# Nanobody substitutions against a BrnT family toxin

The target is a bacterial BrnT family toxin: MFEWDSKKADSNEAKHGVSFEEASRAFFDPGGLDGEDLAHSLKEERRYRLAQSVAGNLLVIVYTIRSRGHEKTIRLISARPANHKEKTRYQDAED

The starting nanobody, numbered sequentially along its chain: QVQLQESGGGLVQAGGSLRLSCAASGRTFNIPEMGWYRQAPGKERELVATITRGGSTNYADSVRGRFTIARDNAKNTVYLQMNSLNPEDTAVYYCNAKDDDPDLPFNLVYWGQGTQVTVSS

Co-folded model of the target and the binder:
């Protein structure tokens, strides 16, 4: 299950050319790479995903996980196209 | 591309001890943090202990004083010494590693497949 702030989604698409609908589909890429910040912070814990959307675009997605009871929801924060180093790193990942 | 392999789980009587090991193999860079998490049936996965490359440790309150985390940076291996085990420690224990990849603006996170620890009364 995915959620997001609609104003943030609109601003992200204006800035990066990536809708959060497309970004949500990148969570089904079995070859996606997962990451986290290591910085100590009082902020909400942020997670990262480097993965292909269904359209084949490689994206860097920032998200958090929200838990309500036993239900977990992925909250999208931002999404952008991967740069050259990120594309190379994704291509180098072992199957 | 990095694989984590846990070992050392099993069945033990209450009051007993186990030592878990987890080795990271494959392409690694710095691995600033390794750790152990556990998940009991019907519960959320929870932190047990973490250790940084520099040796700083963090423990869940429920295991403090009973469990000791250590790592061998040369072998990219983390250990969890579990003493004074009780039935509430029964869970699948997962190894975790965070690797500092210079080509990414975030650290990659890897998980092992888990090893079962069962503490009988």
């Amino acid at each position: 299950m995915f959620e997001w702030d609609s104003k943030k989604a609109d601003s992200n698409e204006a800035k990066h050319g990536v809708s959060f609908e497309e970004a949500s589909r990148a969570f089904f890429d079995p070859g996606g790479l997962d990451g986290e910040d290591l910085a100590h912070s009082l902020k909400e814990e942020r997670r990262y995903r480097l993965a292909q959307s269904v359209a084949g675009n490689l994206l860097v997605i920032v998200y958090t996980i929200r838990s309500r009871g036993h239900e977990k929801t992925i909250r999208l924060i931002s999404a952008r196209p991967a740069n050259h180093k990120e594309k190379t790193r994704y291509q180098d990942a072992e199957d | 591309q990095v694989q984590l392999q846990e070992s050392g789980g099993g069945l033990v009587q209450a009051g007993g001890s186990l030592r878990l090991s987890c080795a990271a193999s494959g392409r690694t860079f710095n691995i600033p943090e390794m750790g152990w998490y556990r998940q009991a049936p019907g519960k959320e996965r929870e932190l047990v202990a973490t250790i940084t490359r520099g040796g700083s440790t963090n423990y869940a309150d429920s295991v403090r004083g009973r469990f000791t985390i250590a790592r061998d940076n040369a072998k990219n291996t983390v250990y969890l010494q579990m003493n004074s085990l009780n039935p509430e420690d029964t869970a699948v224990y997962y190894c975790n590693a965070k690797d500092d990849d210079p080509d990414l603006p975030f650290n990659l996170v890897y998980w092992g497949q888990g090893t079962q620890v069962t503490v009988s009364s």

All structures and effects on binding are computed, not measured, and reflect how a structure prediction model judges the interface.

## The middle of CDR3

What happens when the binder takes P to E at position 105 and F to L at position 106?

This mutant ranks far lower than the starting design, which remains the template, or best design so far. The model cannot place it reliably. In the template, F106 rests against target G35 and Y48, while P105 grazes target R80 and E86. A smaller side chain at 106 or a new acid near E86 could be responsible.

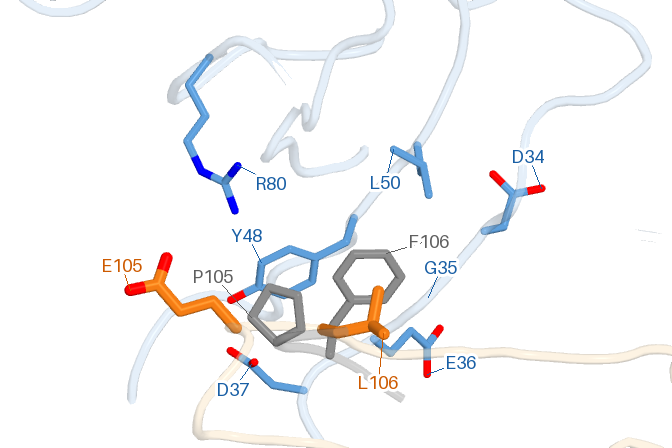
P to E at position 105 and F to L at position 106, overlaid on the template's pose near target G35, Y48 and R80, with old side chains gray, new ones orange and target residues blue. Here and below, any dashes link polar atoms that lie close in one sampled model; a bond that most other predictions lack is treated as absent in the text.

How does the binder fare with P to Y at position 32, D to Y at position 101 and L to N at position 108?

It is predicted to bind far more weakly, and no dependable complex emerges. Binder P32 has no consistent contact to lose, but D101 forms a salt bridge with target R89 and L108 lies against target L33. The substitutions remove both a complementary charge and a hydrophobic partner.

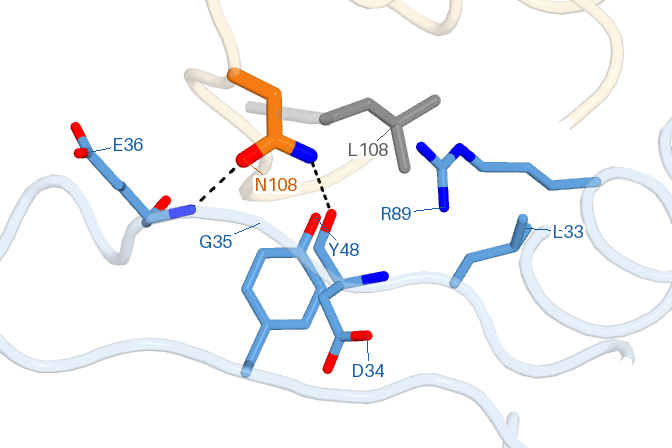
L to N at position 108, with target L33, D34, G35 and R89.

What about R to K at position 27, D to S at position 103 and F to S at position 106?

The mutant is greatly inferior by the score, and its placement is uncertain. Lysine keeps the positive charge that binder R27 holds near target R89, and D103 only skims the target's helix. Losing the ring that covers target G35 and Y48 seems the likeliest cause, though it is not tested alone.

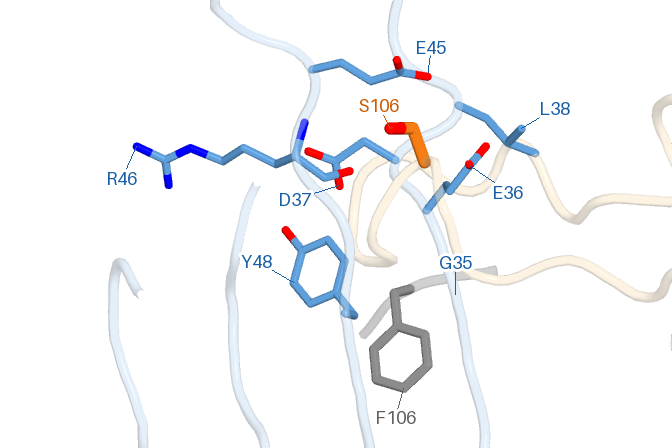
F to S at position 106, overlaid on the template's pose near target G35, E36 and Y48.

What comes of R to K at position 27, P to L at position 32 and L to Q at position 104?

Together they are predicted to weaken binding sharply, leaving no trustworthy pose. In the template, L104 leans on target E86 and R89. Charged side chains have nonpolar stems, which may suit leucine better than glutamine, but the CDR1 substitutions could also matter.

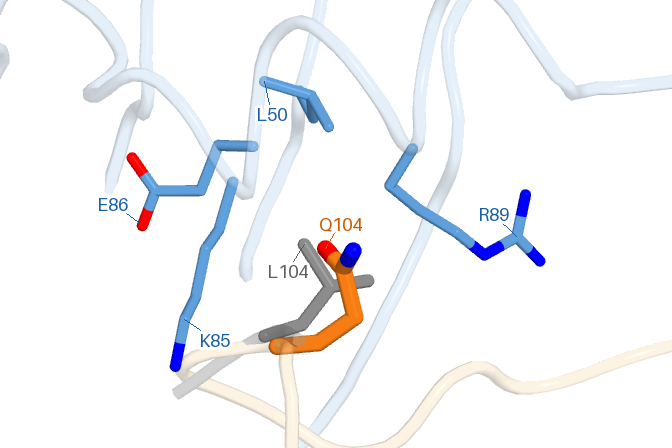
L to Q at position 104, overlaid on the template's pose near target L50, E86 and R89.

What is the effect of F to V at position 106, L to R at position 108 and V to L at position 109?

This mutant ranks much lower and cannot be docked with confidence. The template's V109 hydrogen-bonds to target D34, backbone to backbone, and sits against G35 and E36. Shrinking F106 and putting a charge beside target L33 may disturb this close fit along the strand.

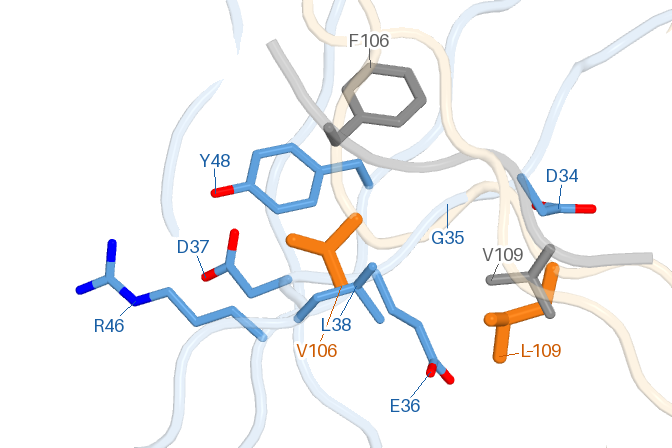
F to V at position 106 and V to L at position 109, overlaid on the template's pose near target D34, G35, E36 and Y48.

How do D to R at position 101 and D to Y at position 103 affect the binder?

Predicted binding is far weaker, with no reliable arrangement of the chains. Binder R101 puts a positive charge where aspartate pairs with target R89, so repulsion is a plausible explanation. The share owed to Y103 is unknown.

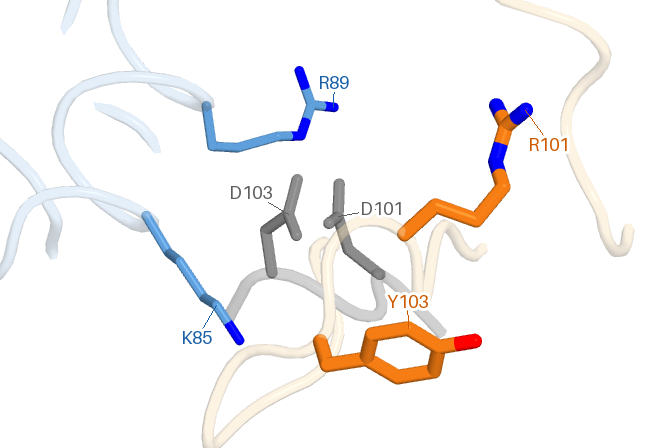
D to R at position 101 and D to Y at position 103, with target K85 and R89.

## The end of CDR3

What follows from N to S at position 30 and N to R at position 107?

The mutant ranks higher and becomes the template. Binder position 30 has no lasting contact before or after. R107 keeps the backbone hydrogen bond to target E36, and now lies against that residue instead of L38, an acidic neighbor that may suit arginine. Binder D103, P105 and F106 also settle against target K85, E86 and L50, respectively, suggesting a snugger loop.

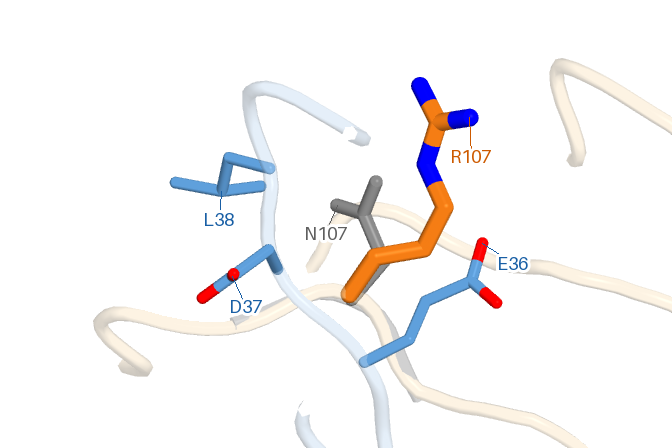
N to R at position 107, with target E36, D37 and L38.

Where do K to H at position 98 and Y to T at position 110 leave the design?

It is predicted to bind more weakly than the template. Binder K98 forms a salt bridge with target E36, whereas the shorter, mostly neutral histidine offers only a hydrogen bond. T110 loses the tyrosine's hydrogen bond to target R89. New contacts from F106 to target L33 and D34 apparently do not compensate.

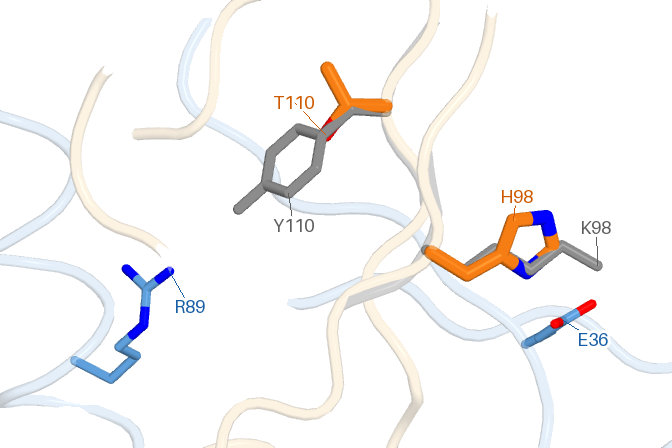
K to H at position 98 and Y to T at position 110, with target E36 and R89.

And R to D at position 27, F to Y at position 106 and Y to T at position 110?

This combination ranks far lower. D27 loses the salt bridge that the template's R27 makes with target D92, and T110 again loses hold of R89. Y106 hydrogen-bonds to target E86 and meets V60, but leaves G35 and L50. Binder D101 and L104 lose their close fit against R89, so despite new salt bridges elsewhere, the loop seems less well seated.

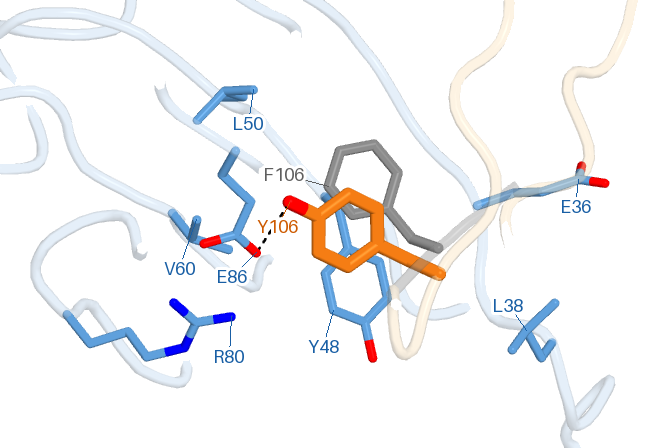
F to Y at position 106, with target Y48, L50, V60 and E86.

What do I to L at position 31, P to I at position 105 and Y to F at position 110 do?

They are predicted to strengthen binding, and all are carried into the new template. The contacts do not explain why. Binder L31 stays off the interface, I105 only brushes target L38, Y48, R80 and E86, and F110 gives up the hydrogen bond to target R89. That bond is evidently dispensable in this setting.

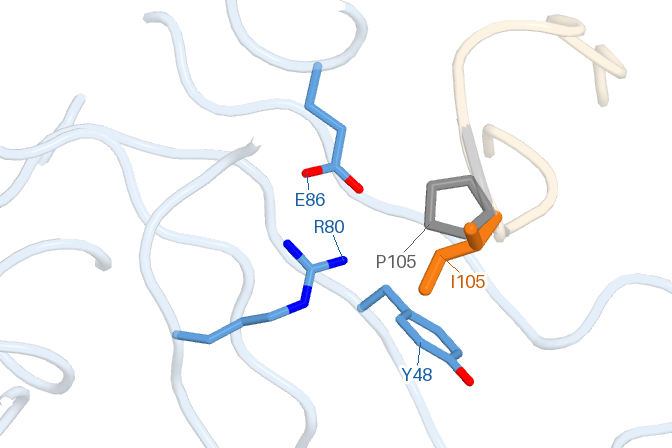
P to I at position 105, with target Y48, R80 and E86.

How does the template respond to I to F at position 105, F to D at position 106 and V to Y at position 109?

The mutant is far inferior by the score and has no credible pose. Aspartate replaces the ring lying against target G35, Y48 and L50, a largely nonpolar patch that would poorly accommodate a charge. Tyrosine may also crowd the backbone pairing with target D34.

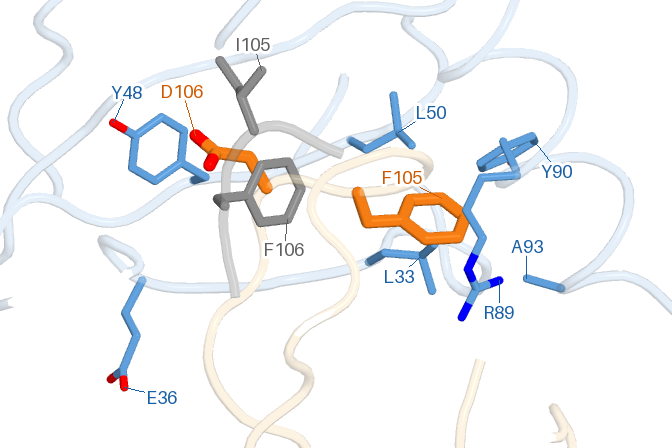
I to F at position 105 and F to D at position 106, overlaid on the template's pose near target L33, Y48 and L50.

## The loops beside target R89

What results from R to H at position 27, L to W at position 104 and L to Y at position 108?

Binding is predicted to weaken greatly, and the model settles on no clear complex. Histidine is a poor stand-in for the arginine paired with target D92. The larger rings may not fit where the binder's leucines meet target E86, R89 and L33.

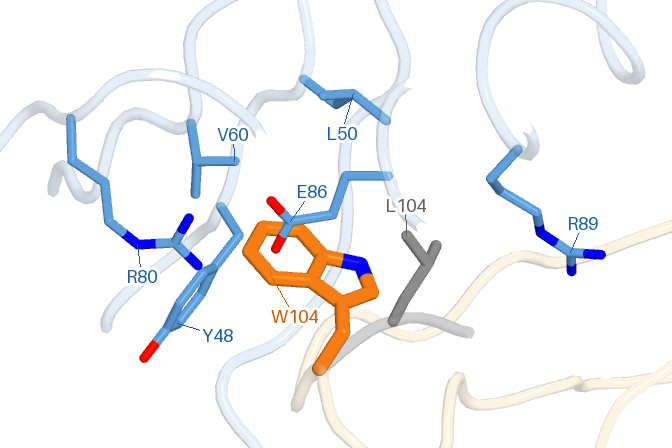
L to W at position 104, with target Y48, L50, E86 and R89.

What happens with D to N at position 100 and L to F at position 108?

The mutant ranks much lower. Binder position 100 grazes target L38 either way. F108 keeps target L33 and reaches L50 and R89, and new salt bridges appear, but binder D101 loses its close fit against R89 and F106 leaves G35. The ring may displace its neighbors, although the lost charge could also count.

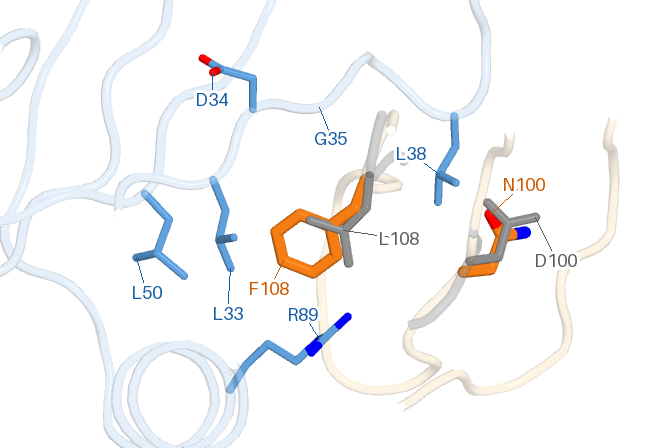
L to F at position 108 and D to N at position 100, with target L33, L38, L50 and R89.

How about L to I at position 104, I to V at position 105 and R to Y at position 107?

This mutant is predicted to bind far more weakly. I104 retains target E86 and R89, and V105 remains peripheral. Y107 keeps the backbone bond to target E36 but shifts toward L38, removing a positive charge from an acidic stretch. These modest contact changes do not fully account for so large a drop.

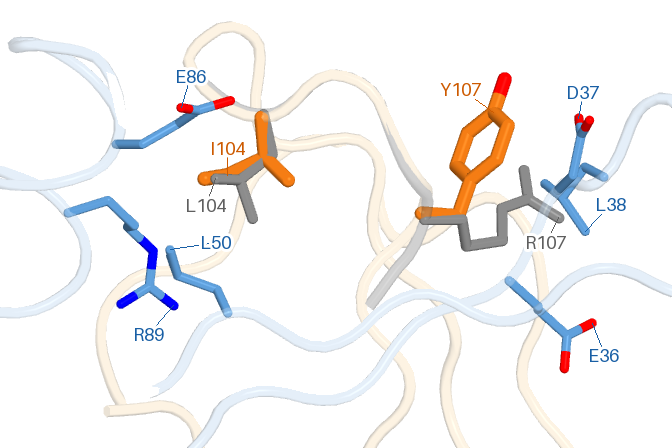
R to Y at position 107 and L to I at position 104, with target E36, L38, E86 and R89.

What is the outcome of F to W at position 29 and D to G at position 101?

The design ranks far lower. Unlike the phenylalanine, W29 reaches target R89 and hydrogen-bonds to D92. Glycine, however, loses the salt bridge to R89 and may loosen CDR3. Binder D99 and D100 engage R89 instead, while R107 no longer lies against target E36, suggesting an unfavorable rearrangement.

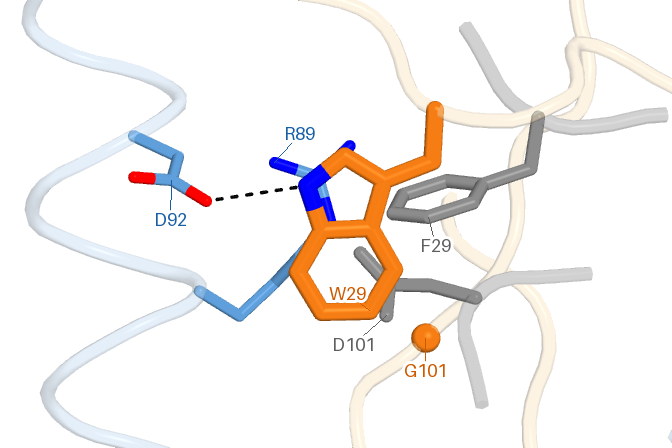
F to W at position 29 and D to G at position 101, with target R89 and D92.

What do T to A at position 57, D to L at position 103 and I to P at position 105 bring?

The mutant is predicted to bind more tightly and replaces the template. Binder position 57 stays away from the target. L103 extends the aspartate's contact with target K85 to T88 and R89, plausibly covering their nonpolar parts. The restored P105 rests against target E86 and may stiffen the loop. No single substitution can be credited.

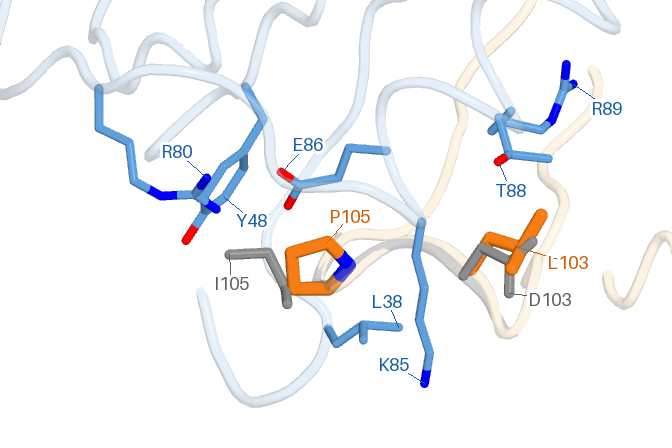
D to L at position 103 and I to P at position 105, with target K85, E86, T88 and R89.

## The whole interface

This last mutant is the best overall, ranking far higher than the start with a confidently predicted interface. It carries S30, L31, A57, L103, R107 and F110: QVQLQESGGGLVQAGGSLRLSCAASGRTFSLPEMGWYRQAPGKERELVATITRGGSANYADSVRGRFTIARDNAKNTVYLQMNSLNPEDTAVYYCNAKDDDPLLPFRLVFWGQGTQVTVSS

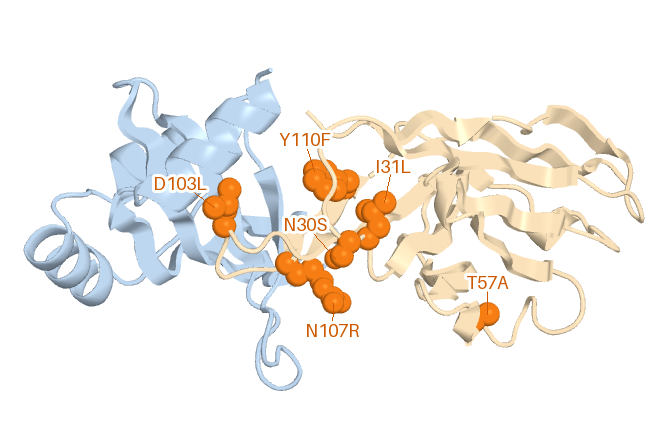
The final complex, with the target pale blue, the binder pale orange and side chains that differ from the start as orange spheres.

The predictions favor a CDR3 that spans the target's strands and helix. Binder R107 and V109 pair through their backbones with target E36 and D34, while F106 covers G35 and Y48, and L108 meets L33. Along the helix, leucines at 103 and 104 lie against the stretch from target K85 to R89. Either proline or isoleucine can serve at 105.

They also favor complementary charges: binder K98 and R107 beside target E36, D101 with target R89, R27 with target D92, and framework E44 with target K72.

Every mutant that replaces R27, K98, D101, L104, F106, L108 or V109 ranks lower, though each carries other substitutions too. On that evidence, the predictions argue against removing those charges, putting polar groups at the hydrophobic contacts, or forcing larger rings into positions 104, 108 and 109.